# Interface variants of an antibody Fv against dihydrodipicolinate reductase

The target was dihydrodipicolinate reductase from Rhodobacterales: MRQFVLFFMLCWPLAVQADEAAWTPLSGAQISAALTGRVVQYGSAWQDFRASGKTLYNAGRDSWGYWRVEGDQYCSQWPPSDLWACYDMTGNGDRLRFIGAAGDISEAVYRPAAD

The starting Fv had heavy (HC) and light (LC) chains, each numbered sequentially: VH: EVQLVESGGGLVQPGGSLRLSCAASGFTFSDSYMNWVRQAPGKGLEWVGEIYSELADYTTHYAESVKGRFTISRDDSKNSLYLQMNSLKTEDTAVYYCARLAATTSRRKRGVTNEAPWGQGTTVTVSS VL: DIVMTQTPLSLSVTPGQPASISCKSSQSLVGPFGKNLLNWVLQKPGQSPQRLIYEASNRDSGVPDRFSGSGSGTDFTLKISRVEAEDVGVYYCMQDFELRTFGQGTKLEIK

Co-folded model of the target and the binder:
């Protein structure tokens, strides 16, 4: 009795690369999960998002502000301004994009742990 | 309709005290950071100070020219902003405006036409 | 303290012609997300001030599109593409990066 094992190789890509073509929109719940308790890097600047709703931005000096999720948008307010600016967000692996109302884009990556 | 209405201005002697009020309507006052700005006769605008919302612990900041003499407070239940002015000097003579210098945007807010309102001002004259 | 310097301090413009006002800050006004924390305020004769532009280039509701703001960092410009009689008044730039500071004002007149 000959046993032919015909195995069907489902070639799943070993890595769906987190490249420019794989950006997906984030919902409000996904934004909250992606940012709460995390630090992200914008080149030389960085931002820390606290569960309390406080946030720290540093581009050479500290700036404290407030952040929250409204619907499916990230919003932040930076004293002395009381303006809440809101952004759509997209994700691609460990990369995040903040998309402003004018279509302006800020891109960040998660900061490595132990900094 | 968004409105800010100042009151309490008048004539006062040097060294005296005066309390200004600002009544707000037509926007969510309790979410707003509020400011006092003054303008001496024939001069430009000068920022006096600010008070943040409850979220920011009602933090206040003052211009150096008034620090220690002026106190900003607010009563969110009355939609009111206050400026207590003590140890007044002749150089404090000005029209005093209450203002919201930056917009607050709510996802549910619609039809707001003046996101950074200024009041009409109240005149303070410090003179012997 | 951040010093705001406006030029010119006085401007006389023929109706229908463009006008341009410069504002320079003593330090960068770039805040979080690269936003330029610079405002333009107009005080018309006998009136309270009113904001025209926030975050350097965003017009407030009801502001005509002949007004445009531009610039970044320390150098900012307000442009009026065609001046109208109703545009007369004093224009101030104001920073809100650290406390608040007004420029000296630019008086716009019709000639």
């Amino acid at each position: 009795m000959r046993q032919f094992v015909l195995f069907f190789m489902l070639c799943w890509p070993l890595a769906v690369q987190a490249d420019e073509a794989a950006w997906t929109p984030l919902s409000g719940a996904q934004i909250s999960a992606a940012l709460t308790g995390r630090v992200v890097q914008y080149g030389s600047a960085w931002q820390d998002f606290r569960a309390s709703g406080k946030t720290l931005y540093n581009a050479g000096r500290d700036s404290w502000g407030y952040w929250r999720v409204e619907g499916d948008q990230y919003c932040s307010q930076w004293p002395p301004s009381d303006l809440w600016a809101c952004y759509d967000m997209t994700g691609n692996g460990d990369r995040l994009r903040f998309i402003g109302a004018a279509g302006d884009i800020s891109e960040a990556v998660y900061r490595p742990a132990a900094d | 309709e968004v409105q800010l209405v100042e009151s309490g201005g008048g004539l006062v002697q040097p060294g005296g005290s005066l309390r200004l009020s600002c009544a707000a309507s037509g926007f969510t006052f309790s979410d707003s950071y509020m400011n006092w700005v003054r303008q001496a006769p024939g001069k430009g605008l000068e920022w006096v100070g600010e008070i943040y919302s409850e979220l920011a612990d009602y933090t206040t900041h003052y211009a150096e020219s008034v620090k220690g003499r002026f106190t900003i407070s607010r009563d969110d239940s009355k939609n009111s902003l206050y400026l207590q002015m003590n140890s007044l000097k002749t150089e404090d003579t000005a029209v005093y405006y209450c203002a919201r210098l930056a917009a607050t945007t709510s996802r549910r807010k619609r039809g707001v036409t003046n996101e950074a309102p200024w009041g009409q001002g109240t005149t303070v004259t410090v003179s012997s | 303290d951040i010093v705001m310097t406006q030029t010119p301090l006085s401007l006389s413009v023929t109706p229908g012609q463009p006008a341009s006002i410069s504002c320079k800050s003593s330090q960068s006004l770039v805040g979080p997300f690269g936003k330029n924390l610079l405002n333009w305020v107009l005080q018309k004769p006998g009136q309270s001030p009113q904001r025209l532009i926030y975050e350097a280039s965003n017009r407030d509701s009801g502001v005509p599109d002949r007004f445009s703001g531009s610039g970044s960092g320390t150098d900012f410009t307000l442009k009026i593409s065609r001046v109208e009689a109703e545009d007369v008044g004093v224009y101030y730039c104001m920073q809100d990066f650290e406390l608040r500071t007004f420029g000296q004002g630019t008086k716009l007149e019709i000639k």

All structures and effects described here were predicted by a structural model and remain plausible but unverified.

(1) The first design made the edit HC E50→D, where the glutamate had grazed target P80. For predicted binding, the edit was beneficial, and it entered the working design. The shorter aspartate also only grazed P80, so the contacts did not explain the gain.

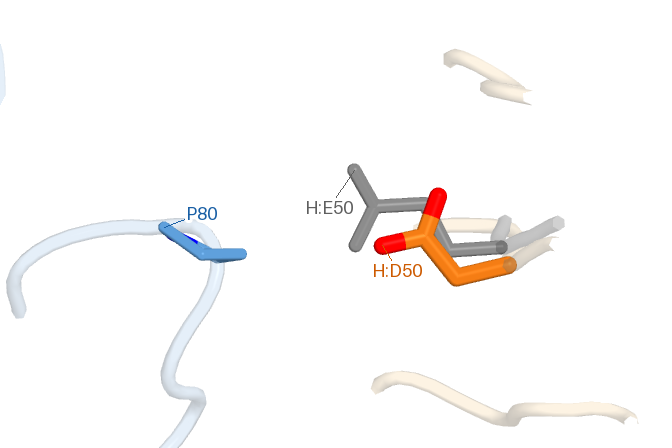
HC E50→D near target P80, with the old side chain gray, the new one orange and the target blue. In every panel, a dashed line is a polar contact in that particular model; some don't hold up in repeat predictions, and the text doesn't count them.

(2) HC Y52→D replaced a ring resting on target P79 and P80, while HC T105→W replaced a residue with no stable contact. Relative to the working design, predicted affinity fell sharply. HC W105 reached target E70, but HC D52 left the prolines and LC P32 lost target S63. Losing aromatic packing against proline was a plausible cause, although neither edit was tested alone.

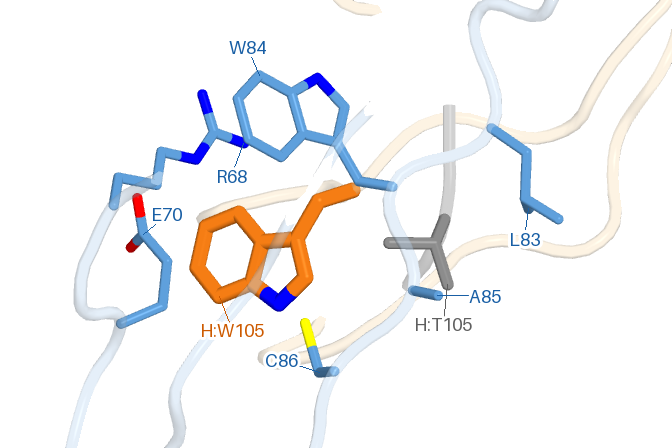
HC T105→W with target R68, E70 and L83 to C86.

(3) HC D31→Y altered a residue that brushed target D82, and LC P32→L one that lay against target Y57, S63 and W78. This variant was predicted to bind far worse. HC Y31 met target R68, and LC L32 kept the proline's partners. The contacts gave no clear reason, though the loop may have needed proline's rigidity.

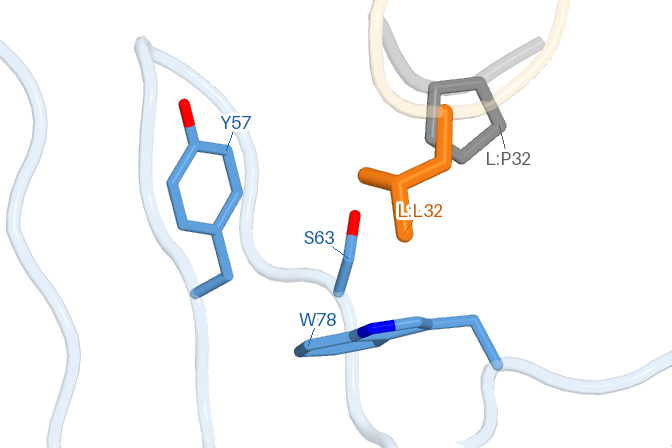
LC P32→L with target Y57, S63 and W78, the old binder superimposed on the new pose.

(4) HC Y33→L was paired with LC D96→H. The tyrosine had hydrogen-bonded to target Q77, lain along target P79 to D82 and made a backbone hydrogen bond with D82; the aspartate had skimmed target P80 and S81. For modelled binding, the pair was highly detrimental. The complex could not be placed reliably, leaving the new contacts and the cause unknown.

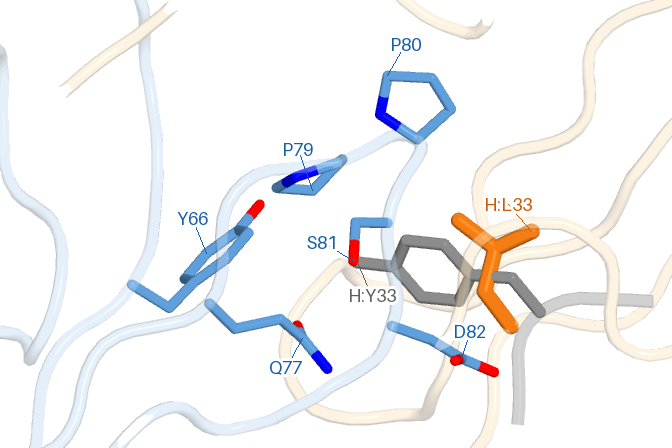
HC Y33→L with target Y66, Q77 and P79 to D82.

(5) HC Y33→K replaced the same tyrosine, alongside LC G31→M at the edge of target Y57. Predicted affinity was greatly lowered. Again no dependable arrangement emerged. A charge beside the target's prolines might have been costly, but so might the loss of a flexible glycine.

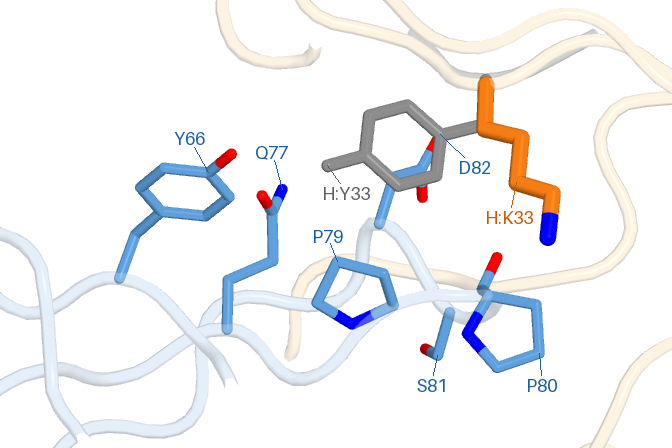
HC Y33→K with target Y66, Q77 and P79 to D82, the variant superimposed on the earlier pose.

(6) HC Y33→S and HC Y52→W changed both tyrosines lying against target P79 and P80. The variant was expected to bind much more weakly. HC W52 still covered the prolines, while HC S33 kept the backbone bond with target D82 and hydrogen-bonded to the backbone of target P80. Serine may have been too small to pack along this loop, or tryptophan too bulky to fit well.

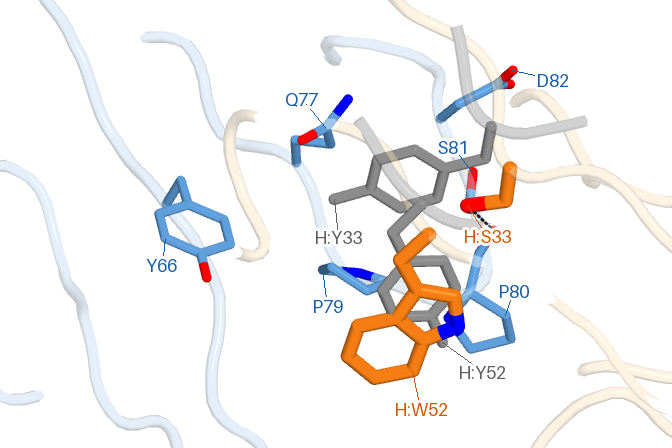
HC Y33→S and HC Y52→W with target Y66, Q77 and P79 to D82.

(7) HC S32→A changed a residue in marginal contact with target D82, and HC T105→S one without a steady partner. The edits benefited predicted binding and were carried forward. HC A32 remained marginal, HC S105 settled against target A85 and HC R107 reached target A101, although HC A102 loosened from target S81. A better-seated CDR-H3 loop may have been responsible, but neither edit could be credited alone.

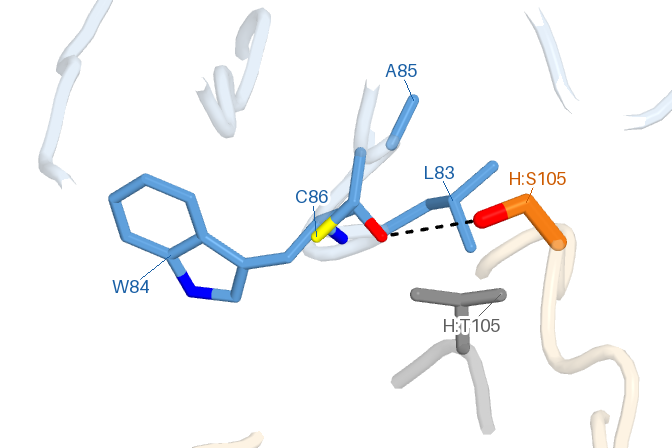
HC T105→S with target L83 to C86, the old binder superimposed on the new pose.

(8) HC A102→F, on the fringe of target S81 to L83, accompanied LC F33→N, which removed a ring nestled among target Y42, Y57, Y87 and F98. Computed affinity dropped far below that of the working design. HC F102 and A103 met target S81 and L83, respectively, but the binder shifted, LC F97 lost target R61, and LC N33 merely skimmed target Y57 and W78. A small polar amide probably could not fill the aromatic pocket.

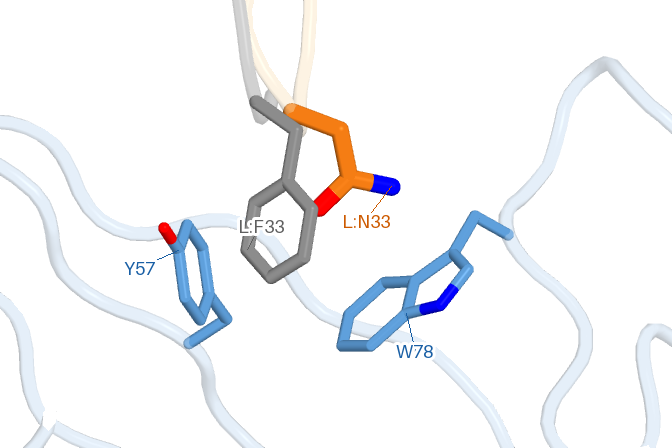
LC F33→N with target Y57 and W78, the old binder superimposed on the new pose.

(9) LC F97→W enlarged a ring lying against target R61. The variant was predicted to bind about equally and was not retained. Tryptophan kept the contact, presumably because either ring offered arginine a suitable flat face.

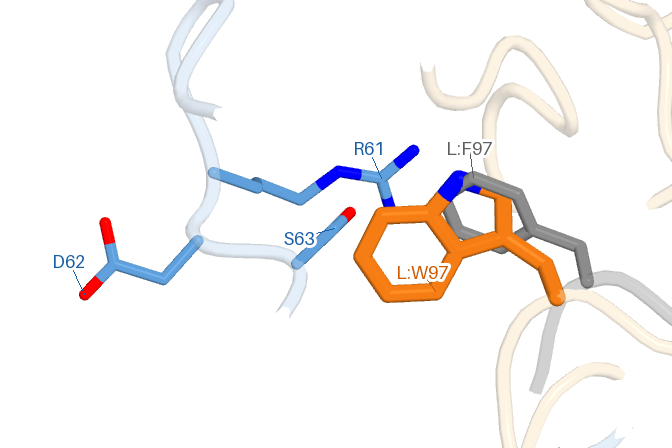
LC F97→W with target R61, D62 and S63.

(10) LC P32→T replaced the proline touching target Y57, S63 and W78. As far as predicted binding went, it was detrimental. Threonine kept those partners and hydrogen-bonded to S63, yet the binder moved: LC F33 exchanged target Y42 and Y87 for W78, and HC Y52 lost target P80. Proline probably held the neighbouring phenylalanine in place, which would also fit the leucine result.

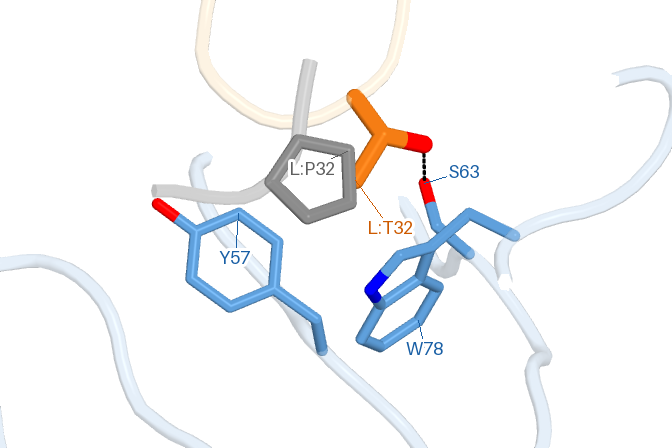
LC P32→T with target Y57, S63 and W78.

(11) LC K35→D reversed a charge paired with target D104, and LC D96→E lengthened a residue grazing target P80. Modelled affinity was lowered. LC E96 stayed peripheral and LC D35 had no lasting partner. The binder shifted, separating LC P32 from target W78 and HC R107 from target A101, while LC F33 traded target Y42 for W78. Replacing a salt bridge with like charges was the likelier cause.

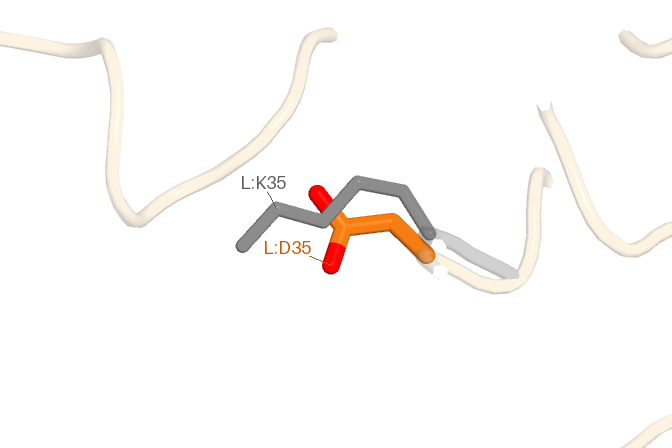
LC K35→D, the old binder superimposed on the new pose, with no target residue near enough to draw.

(12) HC L55→I changed the branching of a side chain resting on target Y66 and W84. The variant was expected to bind about as well, and leucine stayed. Isoleucine touched the same rings, suggesting that either hydrophobic shape suited them.

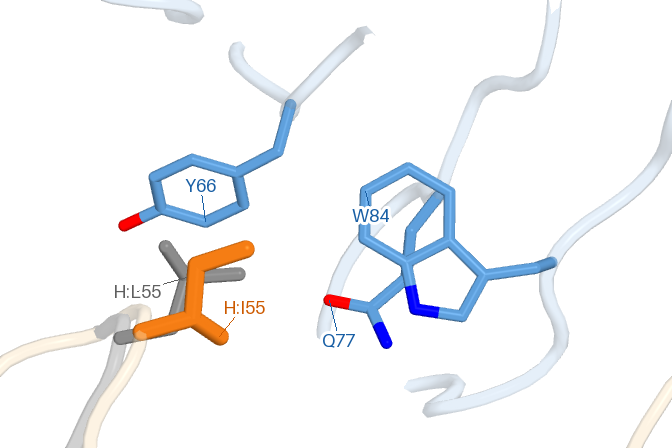
HC L55→I with target Y66, Q77 and W84.

(13) HC A32→D and HC R100→W both bordered target D82, which the alanine had brushed and the arginine had held in a salt bridge. The pair harmed predicted binding. Neither new residue engaged the target steadily; HC L55 also lost target W84, and HC R107 lost target A101. Removing a positive charge and adding a negative one near an aspartate was probably unfavorable.

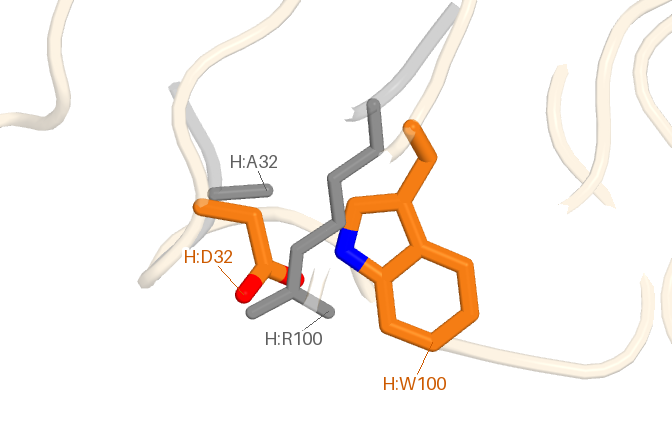
HC R100→W and HC A32→D, the old binder superimposed on the new pose, with no target residue near enough to draw.

(14) LC G34→A and LC L99→P changed residues in faint contact with target Y57 and P80, respectively. Predicted affinity was raised, and both joined the working design. LC A34 remained peripheral and LC P99 had no stable contact, but HC Y33 gained packing against target Q77, and LC E98 against target P80. Both edits restricted backbone freedom, so either might have helped by steadying its loop.

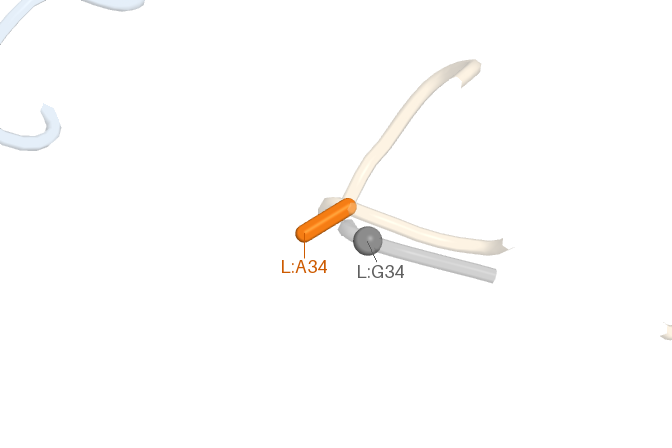
LC G34→A, with no target residue near enough to draw.

(15) HC Y33→Q alone replaced the tyrosine spanning target Q77 and P79 to D82. The variant was predicted to bind about equally, and tyrosine was kept. Glutamine gave up target Q77, P79 and S81 but preserved packing against P80 and D82 and the backbone bond. The ring thus appeared dispensable here; the earlier losses could have reflected less suitable replacements or their companion edits.

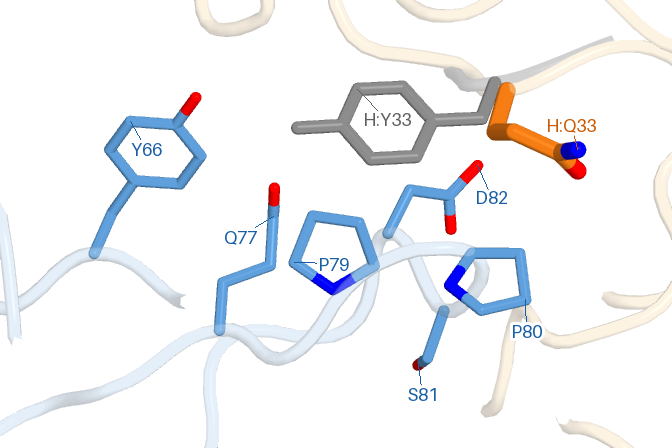
HC Y33→Q with target Y66, Q77 and P79 to D82.

(16) HC R100→Y replaced the salt-bridge partner of target D82, and LC G31→F a glycine skirting target Y57. Relative to the working design, computed affinity fell. HC Y100 touched and hydrogen-bonded to target D82, and LC F31 met target S63 and W78. However, LC P32 lost target S63, LC F33 exchanged target Y57 for S106, and LC K35 parted from target D104. The added packing probably did not repay the lost salt bridges.

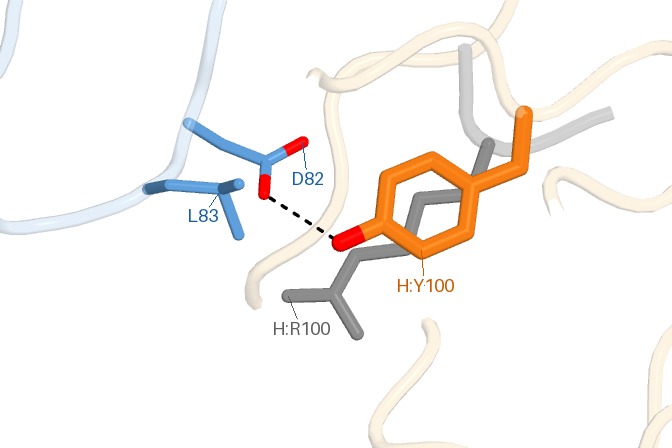
HC R100→Y with target D82 and L83.

The best overall was design 14, which carried HC S32→A, E50→D and T105→S with LC G34→A and L99→P. Its interface was modelled with confidence, and it was predicted to bind far better than the start.

Its sequence was: VH: EVQLVESGGGLVQPGGSLRLSCAASGFTFSDAYMNWVRQAPGKGLEWVGDIYSELADYTTHYAESVKGRFTISRDDSKNSLYLQMNSLKTEDTAVYYCARLAATSSRRKRGVTNEAPWGQGTTVTVSS VL: DIVMTQTPLSLSVTPGQPASISCKSSQSLVGPFAKNLLNWVLQKPGQSPQRLIYEASNRDSGVPDRFSGSGSGTDFTLKISRVEAEDVGVYYCMQDFEPRTFGQGTKLEIK

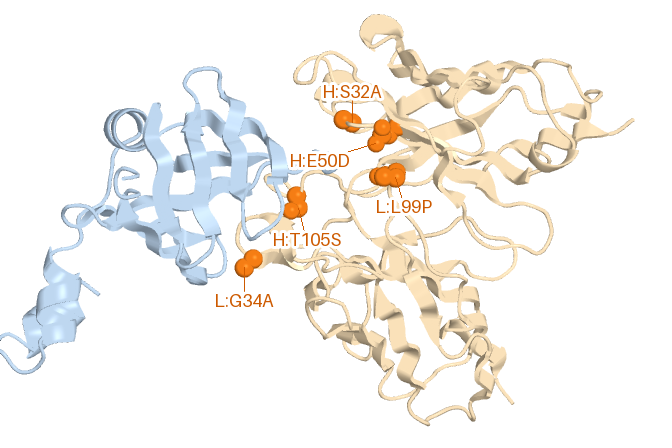
The final complex, with the target pale blue, the binder pale orange and side chains differing from the start as orange spheres.

Taken together, the predictions favored an aromatic ring at LC 33, among target Y42, Y57, Y74, Y87 and F98, supported by proline at LC 32. Along the target's P79 to D82 loop, they favored tyrosine at HC 52 and tyrosine or glutamine at HC 33; LC R100, never varied, bonded to the backbone of target P80. Positive charges at HC 100 and LC 35 suited target D82 and D104. Leucine or isoleucine served at HC 55 against target Y66 and W84, as did phenylalanine or tryptophan at LC 97 against target R61.

Predicted gains came from compact residues at the margins of this interface. Designs that removed the salt bridges, replaced LC P32, or put small polar residues at LC 33 or HC 52 were disfavored even when they added contacts, although most of that evidence came from paired edits.